Mutating a nanobody against a clostridial nucleotidyltransferase domain protein

Target sequence: MNSIHDILLGFSQDVKRILGDKLTKIILYGSYARGEERVNSDIDIMILTTLTEAEIEKVETTVFDLAFDYEMRYFVEISVIIKNEEHFNYWLGALPFYDNVKKEGILING

Starting nanobody (VHH): EVQLVESGGGLVQAGGSLRLSCVASGITLSKHAMAWYRQPPGNERDWVATIIEDAIYYADSVKGRFTVSRDNAKNTLYLQMNSLEPEDTATYYCWDGKRKIWGQGTLVTVSS

Folding the sequences together gives this model.
């Protein structure tokens, strides 16, 4: 039986292998981070990277395809957002969504 | 059925060059994330570079010295290593992101 933690560790390892040293953080947020998840809740993931927005666009499809493989294998729903870390930090305090991710998020991979 | 085989490793003097090959079977390289990793003796595997379609990303330690390329007709990924240093000594692996498999590795030894 695969726990949510095992699924997230495996997903995070694969993301690290794709992005290498360009990956800075993988953050679980939303209902799973708050302990409020239901059976049909999405697993909400934010990936922070040193890649520029243009570079992120080139890798997004690959990361989304990876998430889809996990969804199909383990019967879960995974929602992924990829952001440049400097951009995320710049908008802290100004964007409520980023503030919530910072406040409630659980670091999966540092 | 998917298999990756690295080759081209060997002993080379510092400042030298070497080209590694990763031949894939059972998978088409043109659409998949592929990466080069290396494992120095007694250490964990370190990321070297990733290629996704036409985009290539390098570790800072190899940027400017190493170049990734692919030959789709030969279903082969290459790592051209120039200006080699003793700290580049490692077993080099290719990794396929679709099947999440590693090759067996090829040893590169850089002597001072």
């Amino acid at each position: 039986m695969n726990s949510i933690h095992d699924i997230l560790l495996g997903f995070s390892q694969d993301v690290k292998r794709i992005l290498g040293d360009k990956l800075t953080k993988i953050i679980l947020y939303g209902s799973y981070a708050r302990g409020e998840e239901r059976v049909n809740s999405d697993i909400d993931i934010m990936i922070l990277t040193t890649l520029t927005e243009a570079e992120i666009e080139k890798v997004e499809t690959t990361v989304f395809d990876l998430a889809f493989d996990y969804e199909m294998r383990y019967f879960v729903e995974i929602s992924v957002i990829i952001k440049n870390e400097e951009h995320f930090n710049y908008w802290l305090g100004a964007l409520p969504f980023y503030d919530n991710v910072k406040k409630e998020g659980i670091l999966i991979n540092g | 059925e998917v298999q990756l085989v690295e080759s081209g490793g060997g002993l080379v003097q510092a400042g030298g060059s070497l080209r590694l090959s990763c031949v894939a079977s059972g998978i088409t390289l043109s659409k998949h994330a592929m990466a080069w990793y290396r494992q120095p003796p007694g250490n964990e595997r370190d990321w070297v570079a990733t290629i996704i379609e036409d985009a290539i990303y390098y570790a800072d330690s190899v940027k400017g010295r190493f170049t990734v390329s692919r030959d789709n007709a030969k279903n082969t990924l290459y790592l051209q290593m120039n200006s080699l240093e003793p700290e580049d000594t490692a077993t080099y692996y290719c990794w396929d992101g679709k099947r999440k498999i590693w090759g067996q590795g090829t040893l590169v030894t850089v002597s001072s």

The site on this nucleotidyltransferase domain protein includes helical residues from Asp14 to Leu19, a loop at Gly20 to Lys22, and a second helical stretch bearing Glu55, Lys58, Val59 and Thr62, with Leu51 nearby. Both chains are numbered sequentially, with no antibody numbering scheme. All structures and effects here are computed, from an assessment of the modelled interface, and none is measured.

At the start, the nanobody's framework lays Trp47 against target residues 19 to 22, and Tyr37 and Trp102 against the target's Arg17. Its CDR2 reaches from the target's Ile18 across to the second helical stretch, while CDR3 meets Asp14, Arg17, Ile18 and Asp69. Each round mutates the working design, meaning the best nanobody so far, and is judged against it.

Round 1 makes K98E and K100Q in CDR3, for a large predicted loss. Lys98 had formed a salt bridge with the target's Asp69, and Lys100 with its Asp14. Glutamate brings a like charge to this acidic patch and glutamine has no charge to offer, which may be why the variant cannot be placed reliably. The starting design stays.

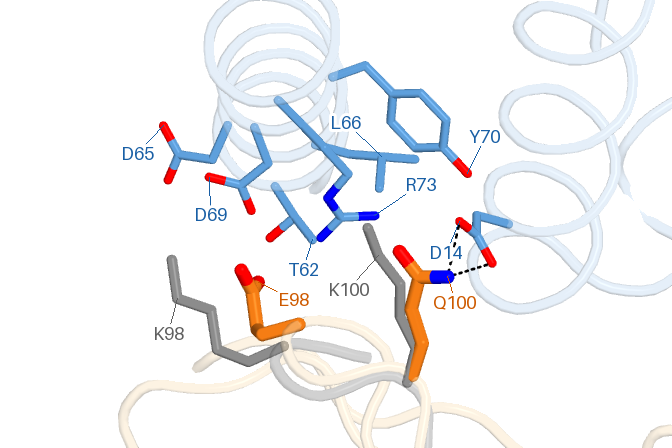
K98E and K100Q near the target's Asp14 and Asp69, with old side chains in gray, new ones in orange and target residues in blue. In every panel, a dashed line is a polar contact in that particular model; only those that persist from model to model count as bonds in the text.

Round 2 pairs Y58R with K100D, and predicted affinity is far lower. No dependable complex emerges. Tyr58, in CDR2, only grazed the target's Lys22, whereas Lys100 was paired with its Asp14. Repulsion between aspartates is a plausible cause, though Arg58 could also be unwelcome near a lysine.

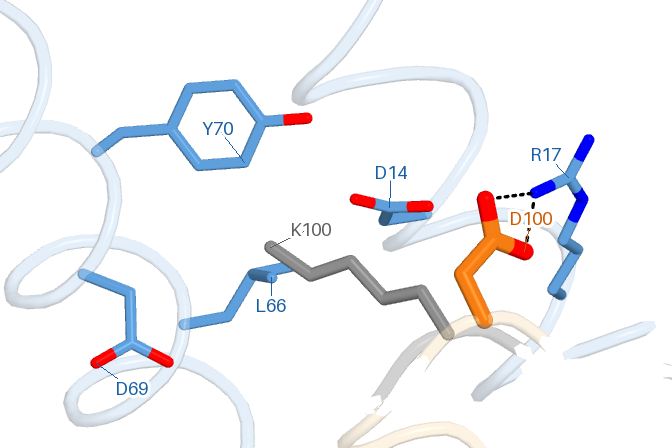
K100D with the target's Asp14, Arg17 and Asp69.

In round 3, I52W and Y57R are predicted to diminish binding sharply. Both sit in CDR2, where Ile52 rested on the target's Val59 and Thr62, and Tyr57 on its Leu51, Glu55 and Val59. A bulky ring and a positive charge may fit poorly on this largely nonpolar surface, and the model finds no convincing arrangement.

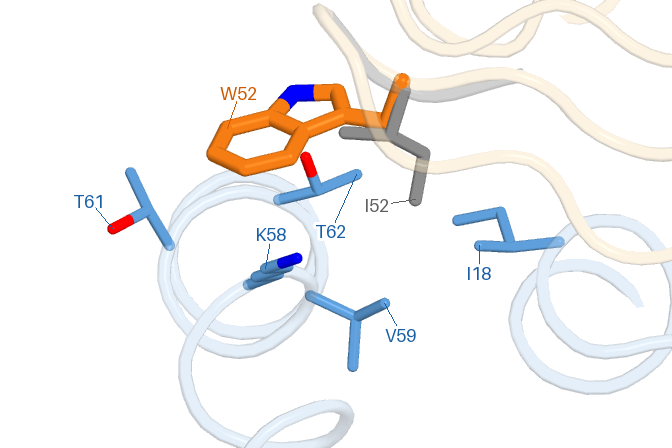
I52W laid onto the earlier design's pose, beside the target's Lys58, Val59 and Thr62.

Round 4 tries I52V and Y57I at the same positions, giving a predicted gain. Val52 keeps the target's Thr62 but lets go of Val59. Ile57 keeps the target's Leu51, gives up Glu55 and Val59, and picks up Leu19. Compact aliphatic side chains seem to suit this leucine-lined surface, although the credit cannot be split between them. The pair enters the working design.

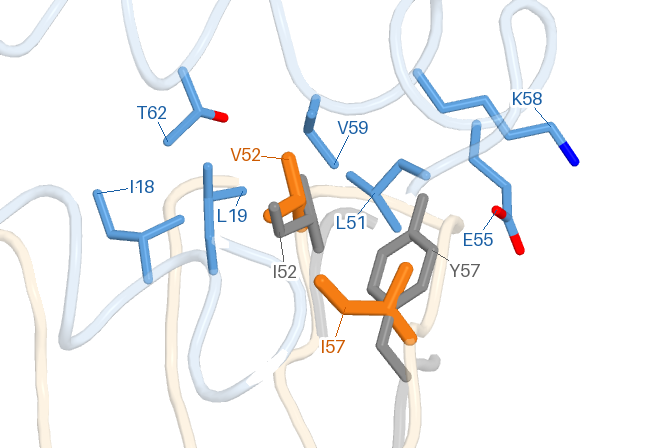
I52V and Y57I among the target's Leu19, Leu51, Val59 and Thr62.

Round 5 introduces Y58P and K100R, with essentially no change in predicted affinity. Pro58 skims the target's Lys22 as tyrosine did. Arg100 preserves the salt bridge to the target's Asp14 and extends to Leu66 and Asp69. Meanwhile Ile57 trades the target's Leu19 for Lys22, and Thr50 stops packing against Ile18, perhaps cancelling any benefit. Neither mutation is kept.

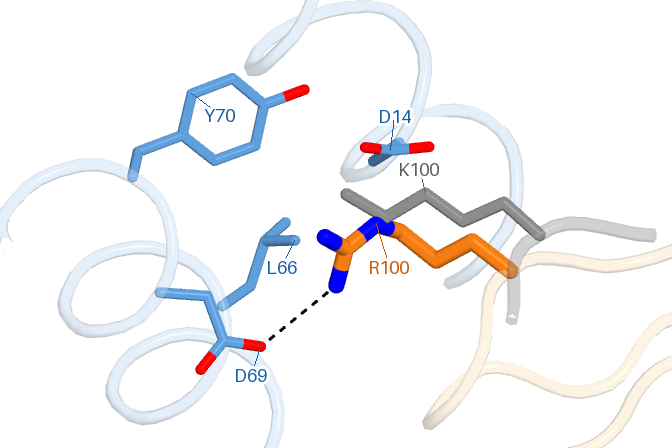
K100R with the target's Asp14, Leu66 and Asp69.

Round 6, T50D with Y58T, is expected to hurt badly. Thr50, in CDR2, both hydrogen-bonds to the backbone of the target's Ile18 and lies against that residue. Aspartate would put a charge in this close-fitting spot and lacks threonine's hydroxyl and methyl. That seems a likelier reason for the uncertain placement than altering peripheral Tyr58.

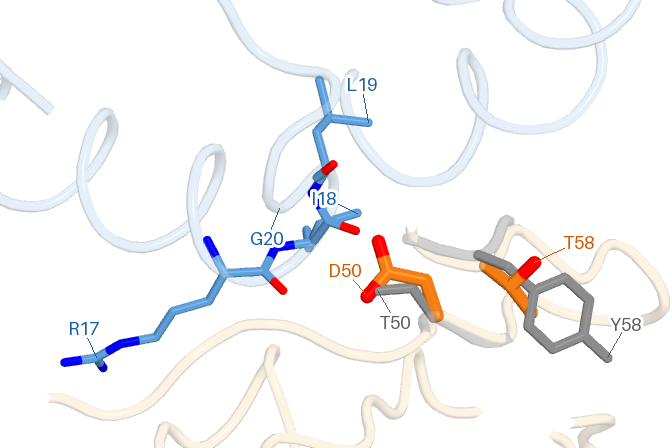
T50D and Y58T laid onto the earlier design's pose, near the target's Arg17, Ile18 and Leu19.

Round 7 combines V52W and K100R, and the result is a steep predicted loss. Where Val52 met only the target's Thr62, Trp52 also covers Lys58 and Val59 and hydrogen-bonds to the Lys58 backbone. Arg100 still bridges to the target's Asp14, but now lies close to positively charged Arg73. Since arginine was tolerated in round 5, crowding by tryptophan is a reasonable suspicion, possibly compounded by repulsion. Extra contacts do not guarantee a better fit.

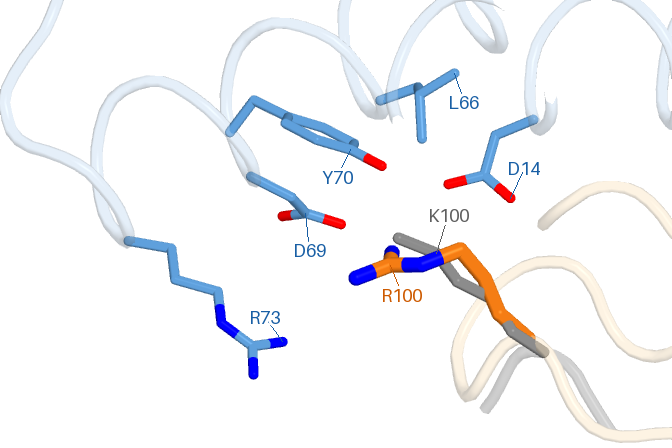
K100R with the target's Asp14, Asp69 and Arg73.

With T50N and Y58L in round 8, predicted affinity falls a long way, and the nanobody has no well-defined position. Asparagine can donate a hydrogen bond, but its longer, flat amide may not reproduce Thr50's fit against the target's Ile18. Leu58 replaces only a glancing contact with the target's Lys22, though its share is untested.

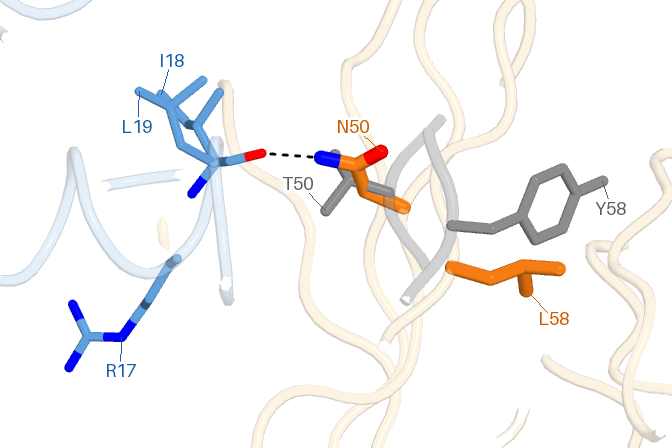
T50N and Y58L near the target's Arg17, Ile18 and Leu19.

Round 9 joins T50N to I57P, which is predicted to diminish binding severely. The modelled complex is unreliable. Besides losing threonine at the target's Ile18, the variant gives up the isoleucine that lay on Leu19 and Leu51. Proline has less reach and may distort the CDR2 backbone, so either mutation could be responsible.

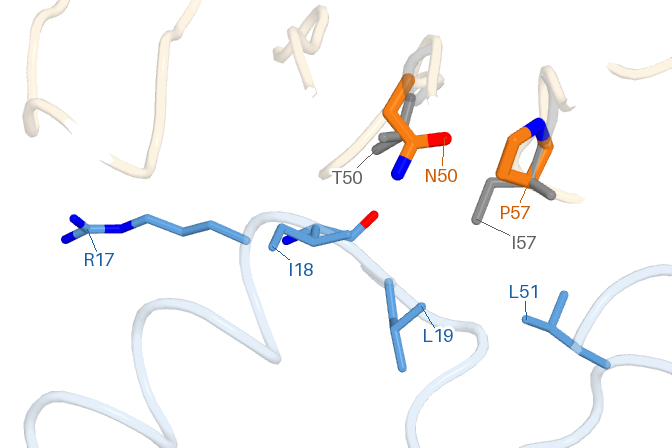
T50N and I57P laid onto the earlier design's pose, with the target's Ile18, Leu19 and Leu51.

Round 10 makes V52I and A55I, and predicted binding holds about level. Ile52 regains the target's Val59 alongside Thr62. Ile55 adds the target's Glu55 to the Lys58 contact that alanine made, and Tyr37 packs against Arg17. CDR2 apparently has room for these modest enlargements, but they bring no clear advantage and are set aside.

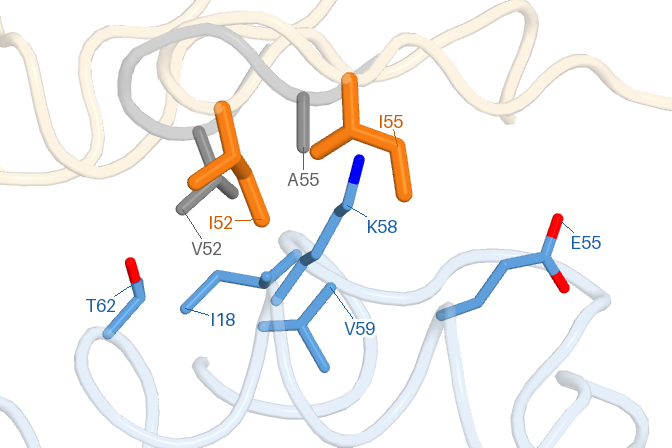
V52I and A55I facing the target's Glu55, Lys58, Val59 and Thr62.

In round 11, V52I and I57P bring a large predicted loss, with no trustworthy placement. Isoleucine at 52, facing the target's Thr62, was acceptable both at the start and in round 10. Suspicion therefore falls on Pro57, which removes the side chain resting on the target's Leu19 and Leu51 and constrains the backbone.

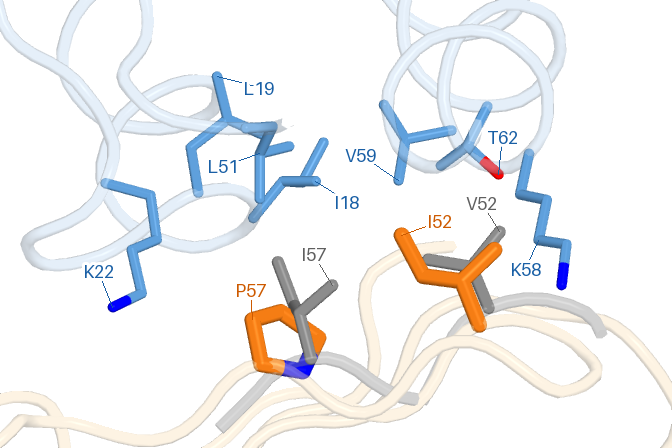
V52I and I57P with the target's Leu19, Leu51, Val59 and Thr62.

Round 12 tests T50I and W95Q, which are expected to hurt considerably. Isoleucine keeps threonine's branching but cannot make its side-chain hydrogen bond to the target's Ile18 backbone. In CDR3, glutamine replaces the broad ring that covered the target's Arg17 and Ile18. Both changes strike the same patch, probably explaining why the complex is left unresolved.

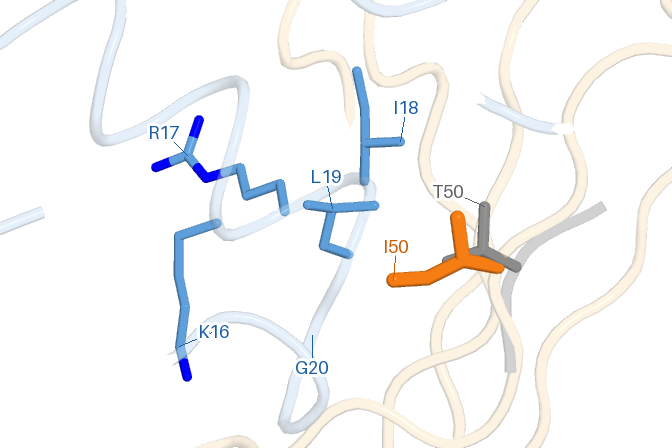
T50I laid onto the earlier design's pose, beside the target's Arg17, Ile18 and Leu19.

Round 13 makes S30G in CDR1 and R99Y in CDR3, and predicted affinity is higher. Neither position touches the target consistently, before or after, and elsewhere Ile57 loses the target's Leu51. The contacts do not explain this gain. Both mutations are carried into the working design.

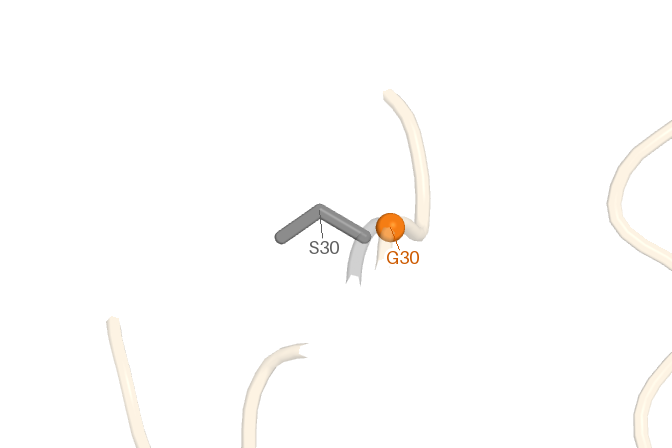
S30G, with no target residue close enough to be drawn.

Round 14, A35L with A55L, gives a predicted loss. Ala35 in CDR1 scarcely reached the target's Arg17, while Leu35 presses on Arg17 and Ile18. Leu55 extends from the target's Lys58 to Glu55, the nanobody's Asp54 forms a salt bridge with Lys58, and Ile57 recovers Leu51. However, Val52 leaves the target's Thr62 and Ile57 leaves Leu19. The added bulk may shift how the nanobody sits, and the pair is dropped.

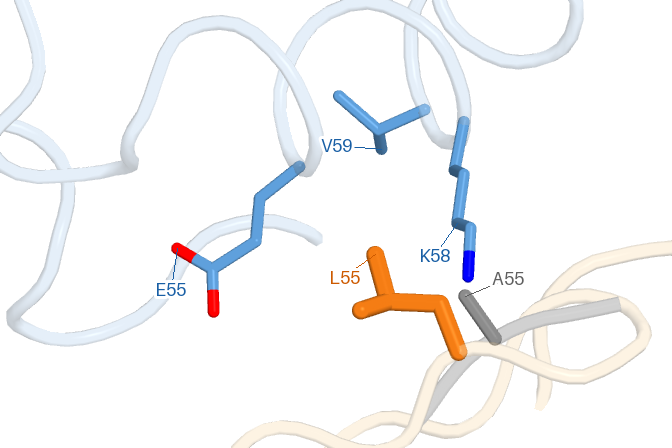
A55L beside the target's Glu55, Lys58 and Val59.

For I57L and Y58D in round 15, predicted affinity hardly moves. Ile57 touched the target's Leu19, and Leu57 spreads over Leu19, Leu51 and Val59. Asp58 hydrogen-bonds to the target's Lys22 through its own backbone, and Ala33 meets Ile18. Leucine appears to be a workable alternative on this hydrophobic patch, but the working design stays as it is.

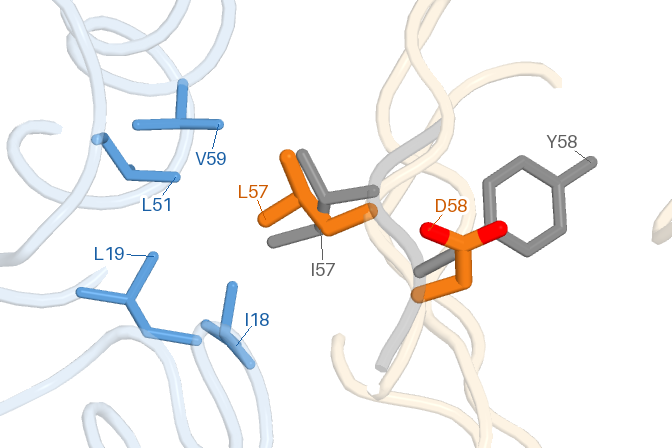
I57L and Y58D near the target's Leu19, Leu51 and Val59.

Round 16 brings T50V and A59M, and predicted affinity is much lower, with no credible binding arrangement. Ala59 had no persistent target contact. Valine nearly matches threonine in shape but lacks the hydroxyl, which points to the importance of the hydrogen bond to the target's Ile18 backbone. An effect of the larger methionine cannot be excluded.

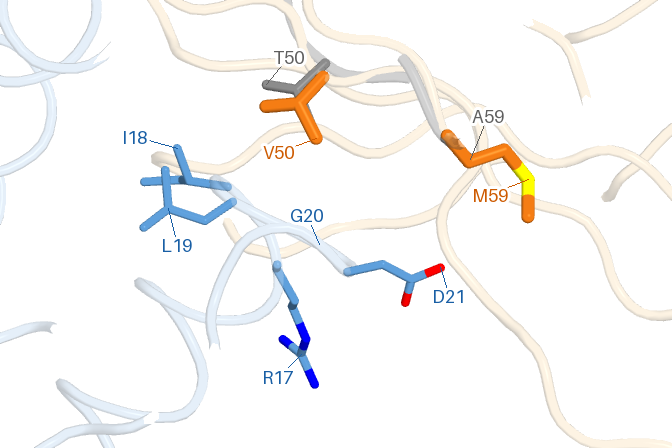
T50V and A59M laid onto the earlier design's pose, near the target's Ile18, Leu19 and Gly20.

In round 17, V52R and I57V produce a heavy predicted loss. The nanobody is modelled in a different pose, with these positions away from the target's Thr62 and Leu19. Arg52 now hydrogen-bonds with the target's Tyr90 and lies on Tyr90 and Trp91, while Val57 meets Trp91 and Leu95. A long, charged residue at 52 may be incompatible with the original site, and the new contacts do not compensate.

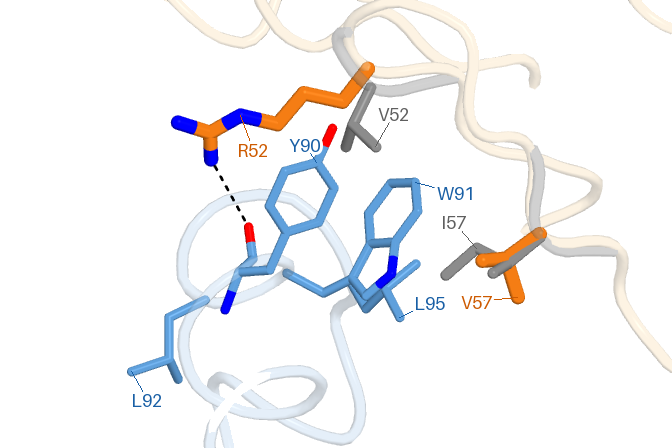
V52R and I57V with the target's Tyr90, Trp91 and Leu95, the old binder laid onto the new pose.

Round 18 pairs A55L with G97A, which is predicted to boost binding. Leu55 again adds the target's Glu55 to Lys58, likely lying along their carbon chains. As in round 14, Asp54 bridges to the target's Lys58, Ile57 regains Leu51, and Val52 leaves Thr62. In CDR3, Ala97 reaches the target's Ile18, where glycine made no lasting contact, and Tyr37 packs against Arg17. The contrast with round 14 suggests that Leu35 was the liability there, that Ala97 helps here, or both. The working design takes both mutations.

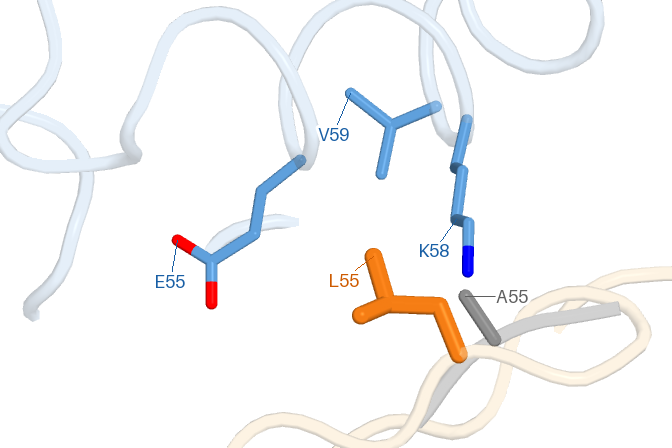
A55L with the target's Glu55, Lys58 and Val59.

Round 19 makes V52D and I57F, and is expected to hurt greatly. By this point Val52 rests on the target's Val59 and Ile57 on its Leu51. Aspartate puts a charge against a nonpolar side chain, and phenylalanine brings a rigid ring back to position 57. Either could account for the lack of a dependable complex, and neither is adopted.

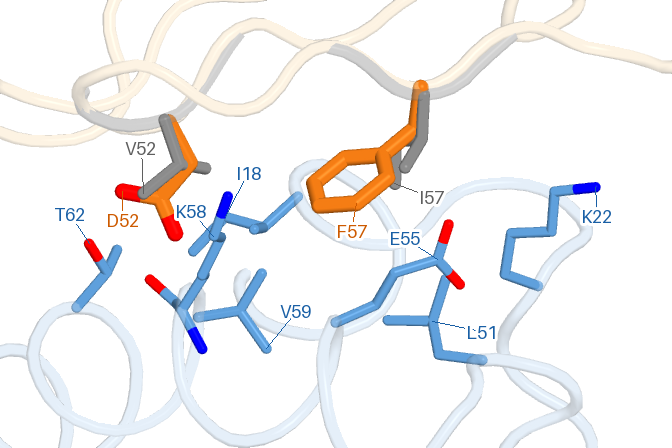
V52D and I57F laid onto the earlier design's pose, with the target's Leu51, Val59 and Thr62.

The best design overall is the one from round 18, carrying S30G, I52V, A55L, Y57I, G97A and R99Y. Its interface is modelled with confidence, and its predicted binding is far better than that of the starting nanobody.

Final nanobody: EVQLVESGGGLVQAGGSLRLSCVASGITLGKHAMAWYRQPPGNERDWVATIVEDLIIYADSVKGRFTVSRDNAKNTLYLQMNSLEPEDTATYYCWDAKYKIWGQGTLVTVSS

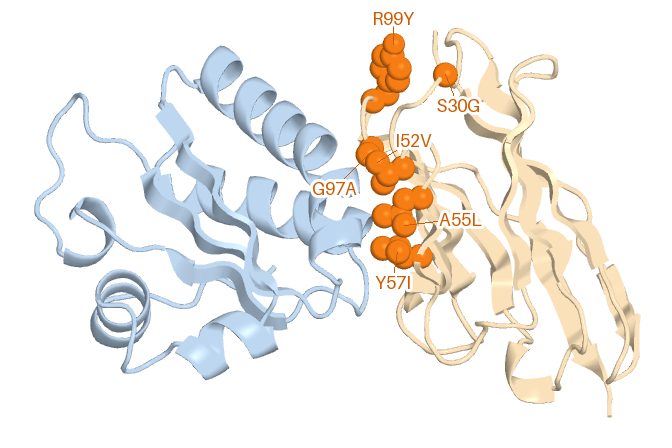
The whole final complex, with the target in pale blue, the binder in pale orange and side chains that differ from the start as orange spheres.

The predictions favor a binder that closely surrounds the target's Arg17 and Ile18. Here Tyr37, Trp95 and Trp102 pack against Arg17, Tyr37 hydrogen-bonds to the Lys16 and Arg17 backbone, and Thr50, Trp95 and Ala97 meet Ile18. Trp47 covers the adjoining target residues 19 to 22. Position 50 appears to need threonine's small size and hydroxyl: every replacement accompanied a large predicted loss, though always alongside another mutation.

Toward the target's Leu51, Glu55, Lys58 and Val59, the predictions favor aliphatic side chains on the binder: valine or isoleucine at 52, leucine at 55, and isoleucine or leucine at 57. Complementary charges complete the interface, with the binder's Lys100 facing Asp14, Asp54 facing Lys58 and Asp60 facing Lys22. Binder position 58 is more permissive, accepting proline or aspartate in the pairs tried.

The modelled results argue against tryptophan or a charge at binder position 52, proline at 57, removing positive charge from 98 and 100, and probably extra bulk at 35. Because every round changes a pair of residues, these preferences remain inferences. Taken together, they favor a snug fit from moderate-sized side chains over simply adding contacts.